The target is the ancillary SecYEG translocon subunit from Rhodospirillales, possibly a single domain of it.

Target sequence: MADIFQEVEEDLKRERVEVLWKKYGKWAIGAAVLVVAATAGFQGWESYKSTVQAEKSATFASALELTQVGKVDEATARLTSLAEDDDGYGTLARFERARLLVESGDTAAAVQIWDEVAASNPPLTPLKDVAALLAAMHLVESGDIADVKQRLASLAVANGAFRYSAIELQAIVALREGDNSAAKTLFQQLVDEADTPNGIKSRSSQILESLAE

Starting minibinder sequence: MSDPDDVRDVVRELIEEAKDMGNDEFAEVLEEFADELEEEFPSDDPEREIRPKNVIRGLFGDIIDEIADAFDDDD

Folding the sequences together gives this model.
Amino acid sequence: MADIFQEVEEDLKRERVEVLWKKYGKWAIGAAVLVVAATAGFQGWESYKSTVQAEKSATFASALELTQVGKVDEATARLTSLAEDDDGYGTLARFERARLLVESGDTAAAVQIWDEVAASNPPLTPLKDVAALLAAMHLVESGDIADVKQRLASLAVANGAFRYSAIELQAIVALREGDNSAAKTLFQQLVDEADTPNGIKSRSSQILESLAE
Amino acid sequence: MSDPDDVRDVVRELIEEAKDMGNDEFAEVLEEFADELEEEFPSDDPEREIRPKNVIRGLFGDIIDEIADAFDDDD
């Protein structure tokens, strides 16, 4: 009696395993196929991204070599192609284009590029503030003085990345206008604020002494 | 010795130059840039190797030089 029940129970357990395998076996194979397909798709996507990155790197290197041999128009064409994208190479290509424009004497076009970067949302986020600073610095000598003052005021805001550099430039602009009173006020502010970088503070102190006449 | 072709070593050198000039403001900008550079071009992915090191050195070196020139001692 016990042996018969044991044999029946083992047969039922084996039938349950076989039914479960038949029921879920197709699902297990389907899951394995899906994992393989997802892995191959991921690797194919990574390989595609790697190829695109390598092509951009080679294009950028080609542009730099062209500038070294004086082929600026060809370099500009490659940099312009890279700059169509809002990725890291595109952002660096915009900066290299601006540099070439300054070297060729077209500061207005370089400032336009820097203004476009400053108004955008690129990767390498600190380059927004760098672009705004470069635009202001290149306009100090030859730009509209009201525009320069507005740009420097925008950079000099509290918690601005280049706040104290901008205030120092504001003081230099005031000196160049002959407004020694405004310049003294700005240099005194740089000396008095605790967070002013030491190099800026030291220069400001020296200039204040020379202006005390 | 740092690898002179590694863009991260270039950024580290620029940070030291900014600090030597007493411009901690610029050094902080470069430190933030270094952090985002690793996100954009991860060092543990050799297929995404960064090759624009000369542009980075030129860009921030030019900014350092322009700041120094703007505050020439004869002013």
């Amino acid at each position: 009696m016990a042996d018969i029940f044991q044999e029946v129970e083992e047969d039922l357990k084996r039938e349950r395993v076989e039914v479960l395998w038949k029921k879920y076996g197709k699902w297990a194979i389907g899951a394995a196929v899906l994992v393989v397909a997802a892995t191959a798709g991921f690797q194919g996507w990574e390989s595609y991204k790697s190829t695109v990155q390598a092509e951009k790197s080679a294009t950028f290197a080609s542009a730099l070599e062209l500038t070294q041999v004086g082929k600026v128009d060809e370099a500009t064409a490659r940099l312009t192609s890279l700059a169509e994208d809002d990725d890291g190479y595109g952002t660096l290509a915009r900066f290299e284009r601006a540099r070439l424009l300054v070297e060729s004497g077209d500061t207005a076009a370089a400032v336009q590029i820097w203004d476009e970067v400053a108004a955008s949302n690129p990767p390498l986020t600190p380059l927004k503030d760098v672009a705004a600073l470069l635009a202001a610095m290149h306009l100090v000598e030859s730009g509209d003085i009201a525009d320069v003052k507005q740009r420097l005021a925008s950079l000099a805001v509290a918690n601005g990345a280049f706040r104290y550099s901008a205030i120092e430039l504001q003081a230099i602009v005031a000196l160049r206008e002959g407004d020694n009173s405004a310049a003294k006020t700005l240099f005194q502010q740089l000396v008095d604020e605790a967070d002013t970088p030491n190099g800026i503070k030291s220069r400001s102190s020296q200039i204040l002494e020379s202006l005390a006449e | 010795m740092s690898d002179p072709d590694d863009v991260r070593d270039v950024v580290r050198e620029l940070i030291e130059e900014a600090k030597d000039m007493g411009n901690d403001e610029f050094a902080e900008v470069l430190e933030e840039f270094a952090d985002e550079l690793e996100e954009e071009f991860p060092s543990d992915d050799p297929e995404r190797e960064i090759r624009p090191k000369n542009v980075i050195r030129g860009l921030f070196g030019d900014i350092i030089d322009e700041i120094a020139d703007a505050f020439d001692d004869d002013d």

None of these binders has been made or assayed, so every structure and every effect on binding is a computed prediction.

Round 1 makes three swaps in the binder, p.Glu25Asp, p.Glu40Ser and p.Phe71Glu, and predicted binding is much weaker. In the starting design, binder Glu25 hydrogen-bonds to the backbone of target Arg163, Tyr164 and Ser165, Glu40 bonds to the backbone of target Gly88, and Phe71 rests against target Glu168, Ile172 and Arg203. The swaps shorten both glutamates and put a negative charge near target Glu168. The variant cannot be placed reliably, and no single swap can be blamed. The starting design remains the template, the best design so far, on which the next swaps are made.

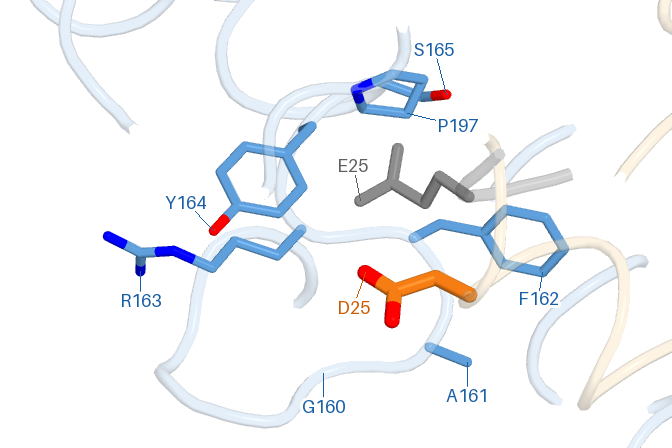
The p.Glu25Asp swap beside target Arg163, Tyr164 and Ser165, with the old side chain gray, the new one orange and target residues blue. Dashes in these pictures mark polar contacts in a single prediction; the text counts only contacts that most of the models share.

Round 2 combines p.Glu25Thr, p.Glu40Met and p.Val55Tyr, giving a binder that is far less likely to bind, by the model. Threonine lacks the reach and charge of Glu25, methionine cannot reproduce the hydrogen bond of Glu40, and tyrosine adds a large ring where Val55 meets target Phe60 and Glu96. Any of these could matter, and no dependable pose emerges to tell them apart.

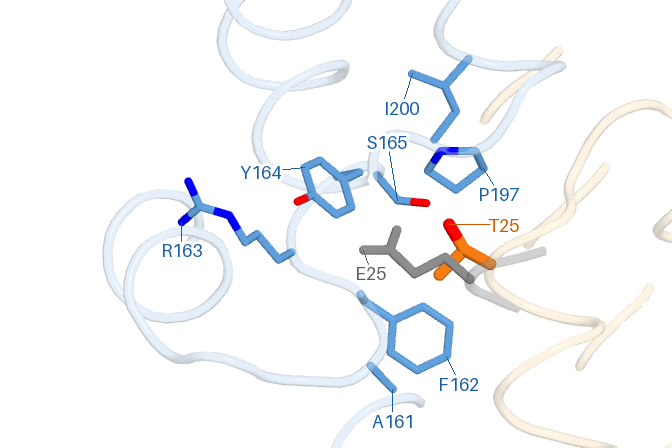
The p.Glu25Thr swap near target Phe162, Arg163, Tyr164 and Ser165.

In round 3, p.Glu25Ser alone is predicted to destabilize the complex severely. The template's Glu25, in the binder's second helix, lies against target Ala161, Phe162 and Tyr164 while bonding to the nearby backbone and to Ser165. Serine can form hydrogen bonds, but is probably too short to make these, and the variant finds no clear docking position.

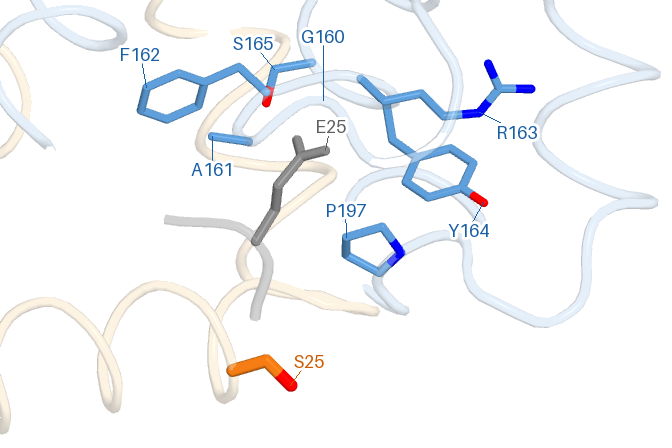
The p.Glu25Ser variant overlaid on the template's pose, near target Phe162 through Ser165.

With p.Glu36Thr, p.Glu66Gly and p.Phe71Arg in round 4, predicted binding is much weaker. The template's Glu36 hydrogen-bonds to the backbone of target Leu124 and Thr125, and its Glu66 to target His138. Threonine is shorter, glycine has no side chain and tends to loosen helices, and arginine brings positive charge toward target Arg203. The pose becomes uncertain, leaving these possible causes unresolved.

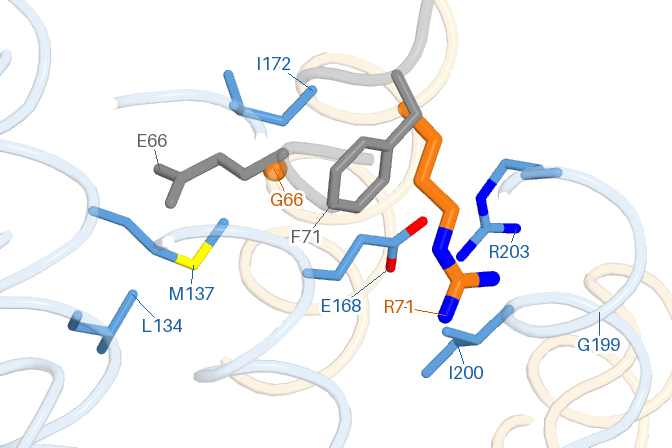
The p.Phe71Arg and p.Glu66Gly swaps overlaid on the template's pose, near target Met137, Glu168, Ile172 and Arg203.

Round 5 tries p.Glu25Met, which makes the design far less likely to bind, by the model, and leaves it without a settled pose. Methionine is about as long as glutamate but has no carboxylate to accept hydrogen bonds from the target backbone at Arg163 to Ser165. Together with the serine result, this suggests that neither length nor polarity is enough on its own.

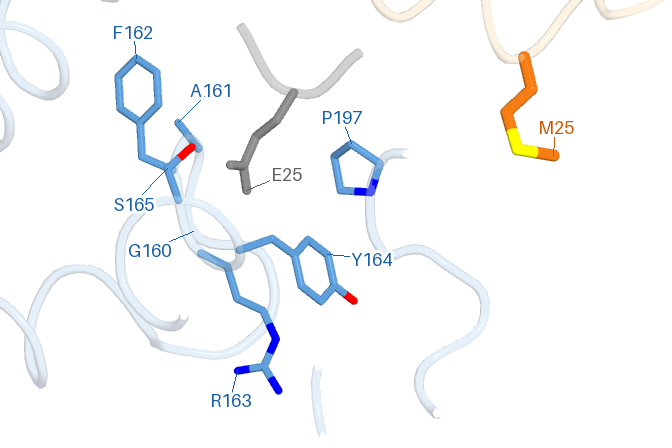
The p.Glu25Met variant overlaid on the template's pose, beside target Arg163, Tyr164 and Ser165.

Round 6 introduces p.Val55Ile, and predicted binding is much stronger. Valine, in the binder's third helix, touches target Phe60 and Glu96, whereas isoleucine touches Phe60 and Ser57. The extra carbon may fill this spot more snugly, but the whole binder also shifts. Binder Asp24 now meets target Pro197 and bonds to the Gly199 backbone, which binder Gly22 releases. Binder Phe26 gains target Val130, while Glu25 and Phe33 lose target Ala161 and Leu124, respectively. The benefit may therefore be spread across the interface. This variant becomes the template.

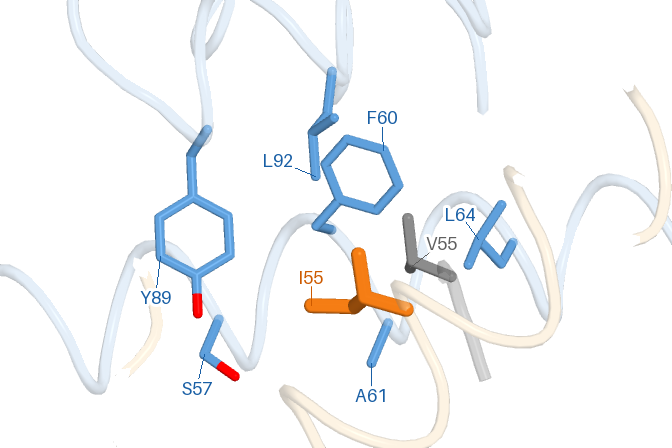
The p.Val55Ile swap near target Ser57 and Phe60, with the earlier binder superimposed on the new pose.

The swap in round 7, p.Phe33Trp, is predicted to destabilize the complex greatly. Phenylalanine lies against target Pro126 and Leu127; tryptophan keeps Pro126 but trades Leu127 for Leu124. Binder Leu59 also loses touch with target Glu96. The larger ring probably cannot sit where phenylalanine does, even though both suit a hydrophobic surface.

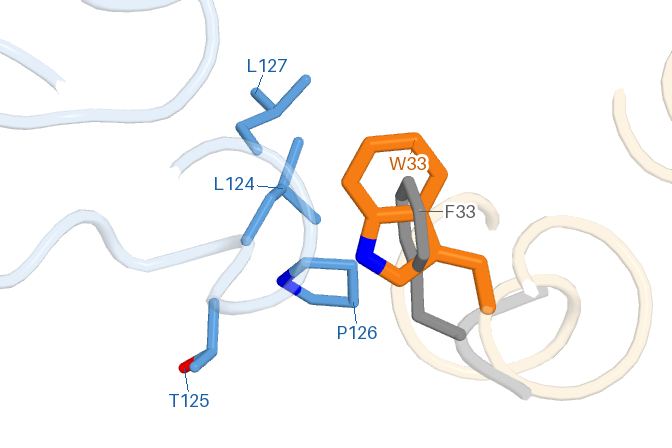
The p.Phe33Trp swap beside target Leu124, Pro126 and Leu127.

Round 8 adds a hydroxyl through p.Phe71Tyr, and the design is much less likely to bind, by the model. Both rings touch target Glu168, Ile172 and Arg203. Tyrosine gains a hydrogen bond to Glu168 and contact with Ile207, but leaves Ser165 and Leu169. Elsewhere, binder Glu40 and Phe41 lose target Leu124, and binder Ile67 loses target Leu133. Accommodating the hydroxyl seems to cost more in packing than the new bond repays.

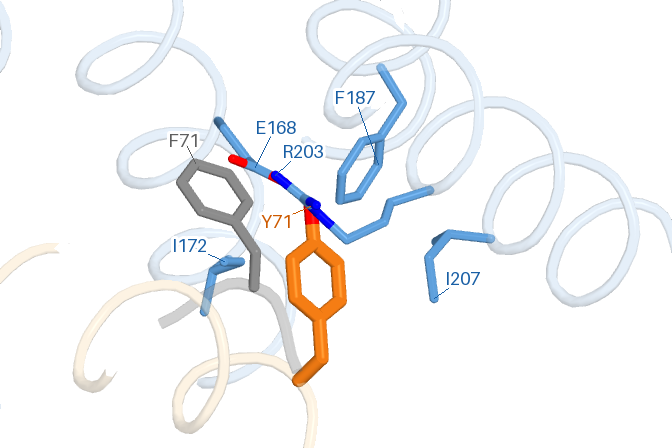
The p.Phe71Tyr swap near target Glu168, Ile172, Arg203 and Ile207, with the earlier binder superimposed on the new pose.

Predicted binding after p.Glu36Tyr, p.Arg51Tyr and p.Glu66Phe, in round 9, is far weaker. In the template, Glu36 bonds to the backbone of target Thr125, Arg51 lies along target Ser57 and Ala58, and Glu66 bonds to target His138. Rigid rings replace these flexible, charged side chains and may crowd the surface or forfeit the bonds. No trustworthy pose is available to show which.

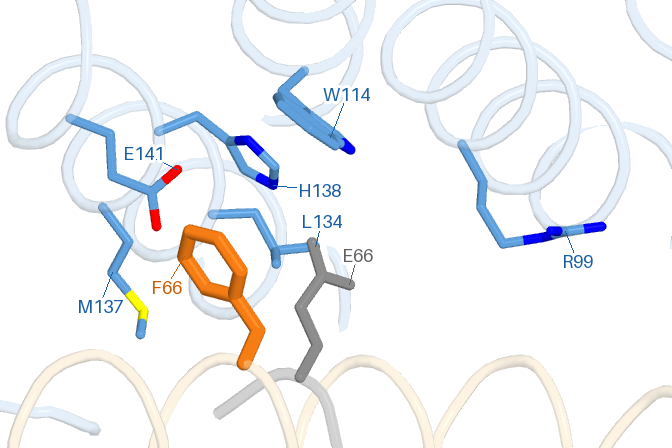
The p.Glu66Phe swap near target Leu134, Met137 and His138.

Round 10 makes the single swap p.Glu66Met, which is predicted to destabilize the complex markedly. Glutamate touches target Leu134 and hydrogen-bonds to His138. Methionine still touches His138 and reaches Met137, but loses both the bond and Leu134, while binder Ile67 parts from target Leu133. The likely lesson is that nonpolar contact cannot replace a polar partner for this histidine.

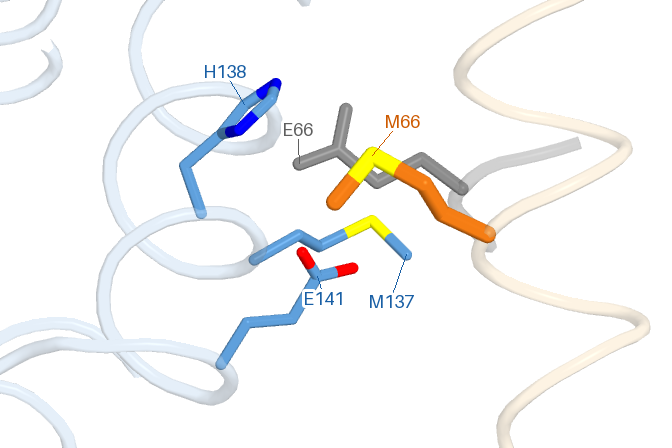
The p.Glu66Met swap beside target Met137 and His138, with the earlier binder superimposed on the new pose.

In round 11, p.Phe26Arg leaves the design far less likely to bind, by the model. The template's Phe26 sits against target Val130 and Phe162, both hydrophobic. Arginine would bring a charge onto this patch, where shedding its water is costly, which may explain why no convincing pose is found.

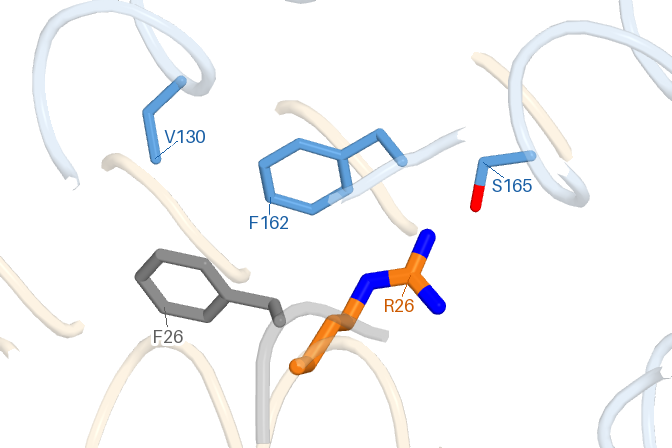
The p.Phe26Arg swap near target Val130, Phe162 and Ser165.

Round 12 brings together p.Glu25Arg, p.Arg51Lys and p.Phe71Glu, and predicted binding is again much weaker. Arginine at position 25 donates hydrogen bonds where glutamate accepts them from the target backbone. Lysine keeps the charge of Arg51, but Glu71 removes the ring beside target Leu169 and Ile172. The docking is unresolved, so the mild lysine swap cannot be judged separately.

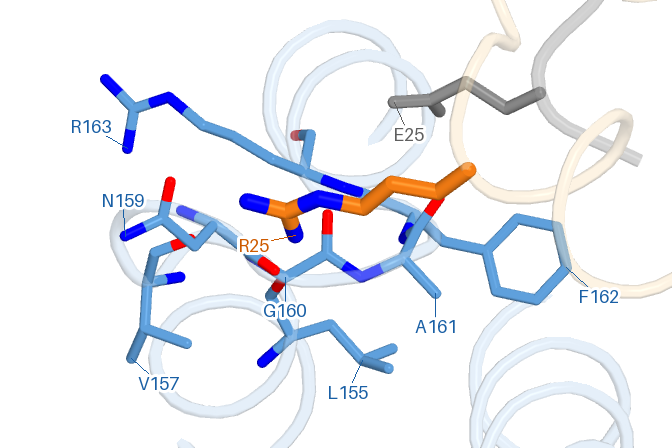
The p.Glu25Arg variant overlaid on the template's pose, near target Ala161, Phe162 and Arg163.

The swaps of round 13, p.Phe41Met, p.Asp62Ile and p.Phe71Tyr, are together predicted to destabilize the complex heavily. Methionine replaces a binder loop ring that nestles among target Gly88, Tyr89, Leu92 and Leu124. Isoleucine removes the charge of Asp62, which lies unfavorably near target Glu96 but forms a salt bridge with Arg99. No firm pose results, and because Tyr71 is already costly alone, the effects of the other two remain unknown.

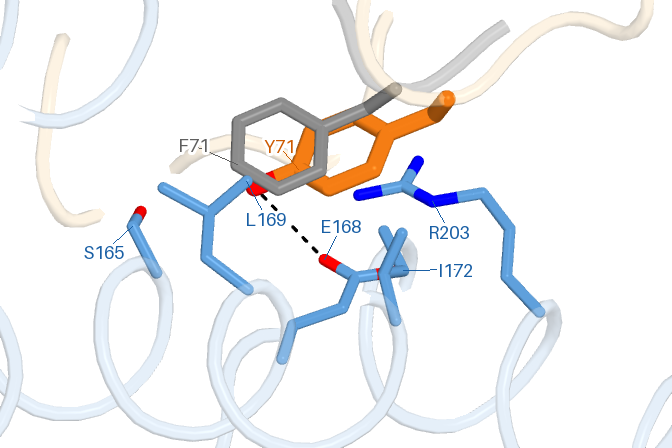
The p.Phe71Tyr swap among target Glu168, Leu169, Ile172 and Arg203.

Round 14 applies p.Ile50Arg, p.Lys53Arg and p.Ile55Val, and the result is much less likely to bind, by the model. Binder positions 50 and 53 make no lasting contact with the target before or after. Valine at 55 keeps target Phe60 but loses Ser57. Binder Arg48 gains target Ser50, while Phe41 and Ile67 lose target Leu124 and Leu133, respectively. Undoing the swap of round 6 is a plausible cause, though the new arginines could act indirectly.

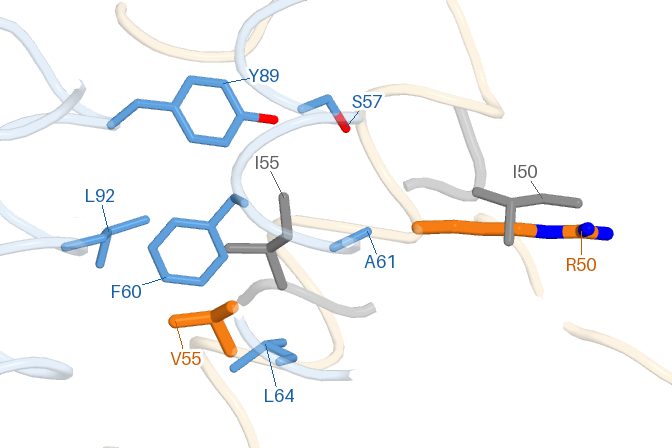
The p.Ile55Val and p.Ile50Arg swaps, with target Ser57, Phe60, Tyr89 and Leu92.

For p.Glu25Tyr, p.Phe41Glu and p.Ala70Ile, in round 15, predicted binding is far weaker. The design gives up the carboxylate that bonds to target Arg163 through Ser165, puts a charge near target Leu92 and Leu124, and enlarges the residue facing target Met137. Its placement is unreliable. Losing Glu25 could be enough, judging by the earlier single swaps, so little can be said about the others.

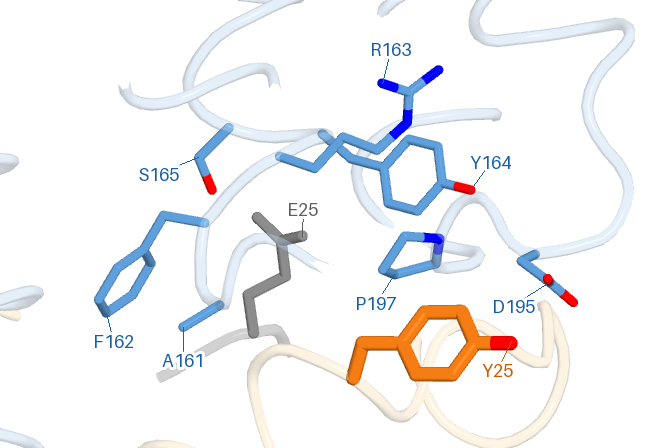
The p.Glu25Tyr variant overlaid on the template's pose, near target Phe162 through Ser165.

Round 16 combines p.Asp24Glu, p.Arg48Gln and p.Pro52Leu, which are predicted to stabilize the complex greatly. Glu24 keeps the aspartate's contact with target Pro197 and its bond to the Gly199 backbone. Where Arg48 touches only target Ala54, glutamine also reaches Gln53 and Ser57 and hydrogen-bonds to Tyr89. Pro52 only grazes target Ser57 and Tyr89, whereas leucine settles against Tyr89 and may suit the helix better.

Elsewhere, binder Val29 and Glu32 gain target Pro126, and binder Phe33 trades Pro126 for Leu124. Binder Leu37 loses target Leu124, and Glu40 loses its bond to target Gly88. The closer fit around Tyr89 is an attractive explanation, but no swap is isolated. All three are kept in the template.

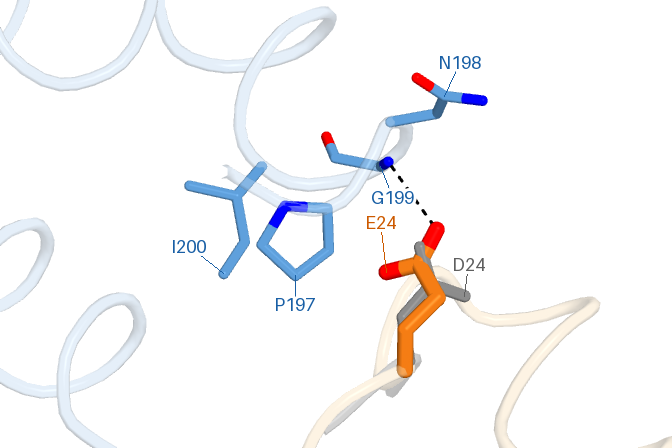
The p.Asp24Glu swap beside target Pro197, Asn198 and Gly199.

This design is the best overall, carrying p.Asp24Glu, p.Arg48Gln, p.Pro52Leu and p.Val55Ile. Its interface is modelled with confidence, and its predicted binding is much stronger than that of the starting design.

Final minibinder sequence: MSDPDDVRDVVRELIEEAKDMGNEEFAEVLEEFADELEEEFPSDDPEQEIRLKNIIRGLFGDIIDEIADAFDDDD

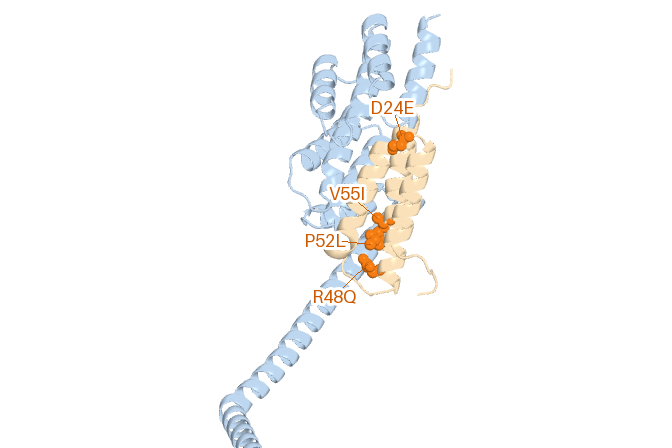
The whole final complex, with the target pale blue, the binder pale orange and side chains that differ from the start as orange spheres.

Against this target, the predictions favor hydrophobic side chains of closely matched size, held in place by polar anchors. Single swaps support glutamate at binder position 25 for the target backbone at Arg163 to Ser165, and glutamate at 66 for target His138. They favor phenylalanine at 26 against target Val130 and Phe162, at 33 against Leu127, and at 71 against Leu169 and Ile172, along with isoleucine at 55 against target Phe60.

Binder Glu24, Gln48 and Leu52 are favored as a set, the latter two meeting target Tyr89. Binder Glu36 at the target's Leu124 and Thr125 backbone, Phe41 beside target Tyr89 and Leu92, and Asp62 paired with target Arg99 also contribute contacts, though none is varied alone. The predictions argue against shortening or neutralizing Glu25, making position 66 nonpolar, putting arginine at 26, and enlarging the rings at 33 or 71, even when a larger ring offers a new hydrogen bond.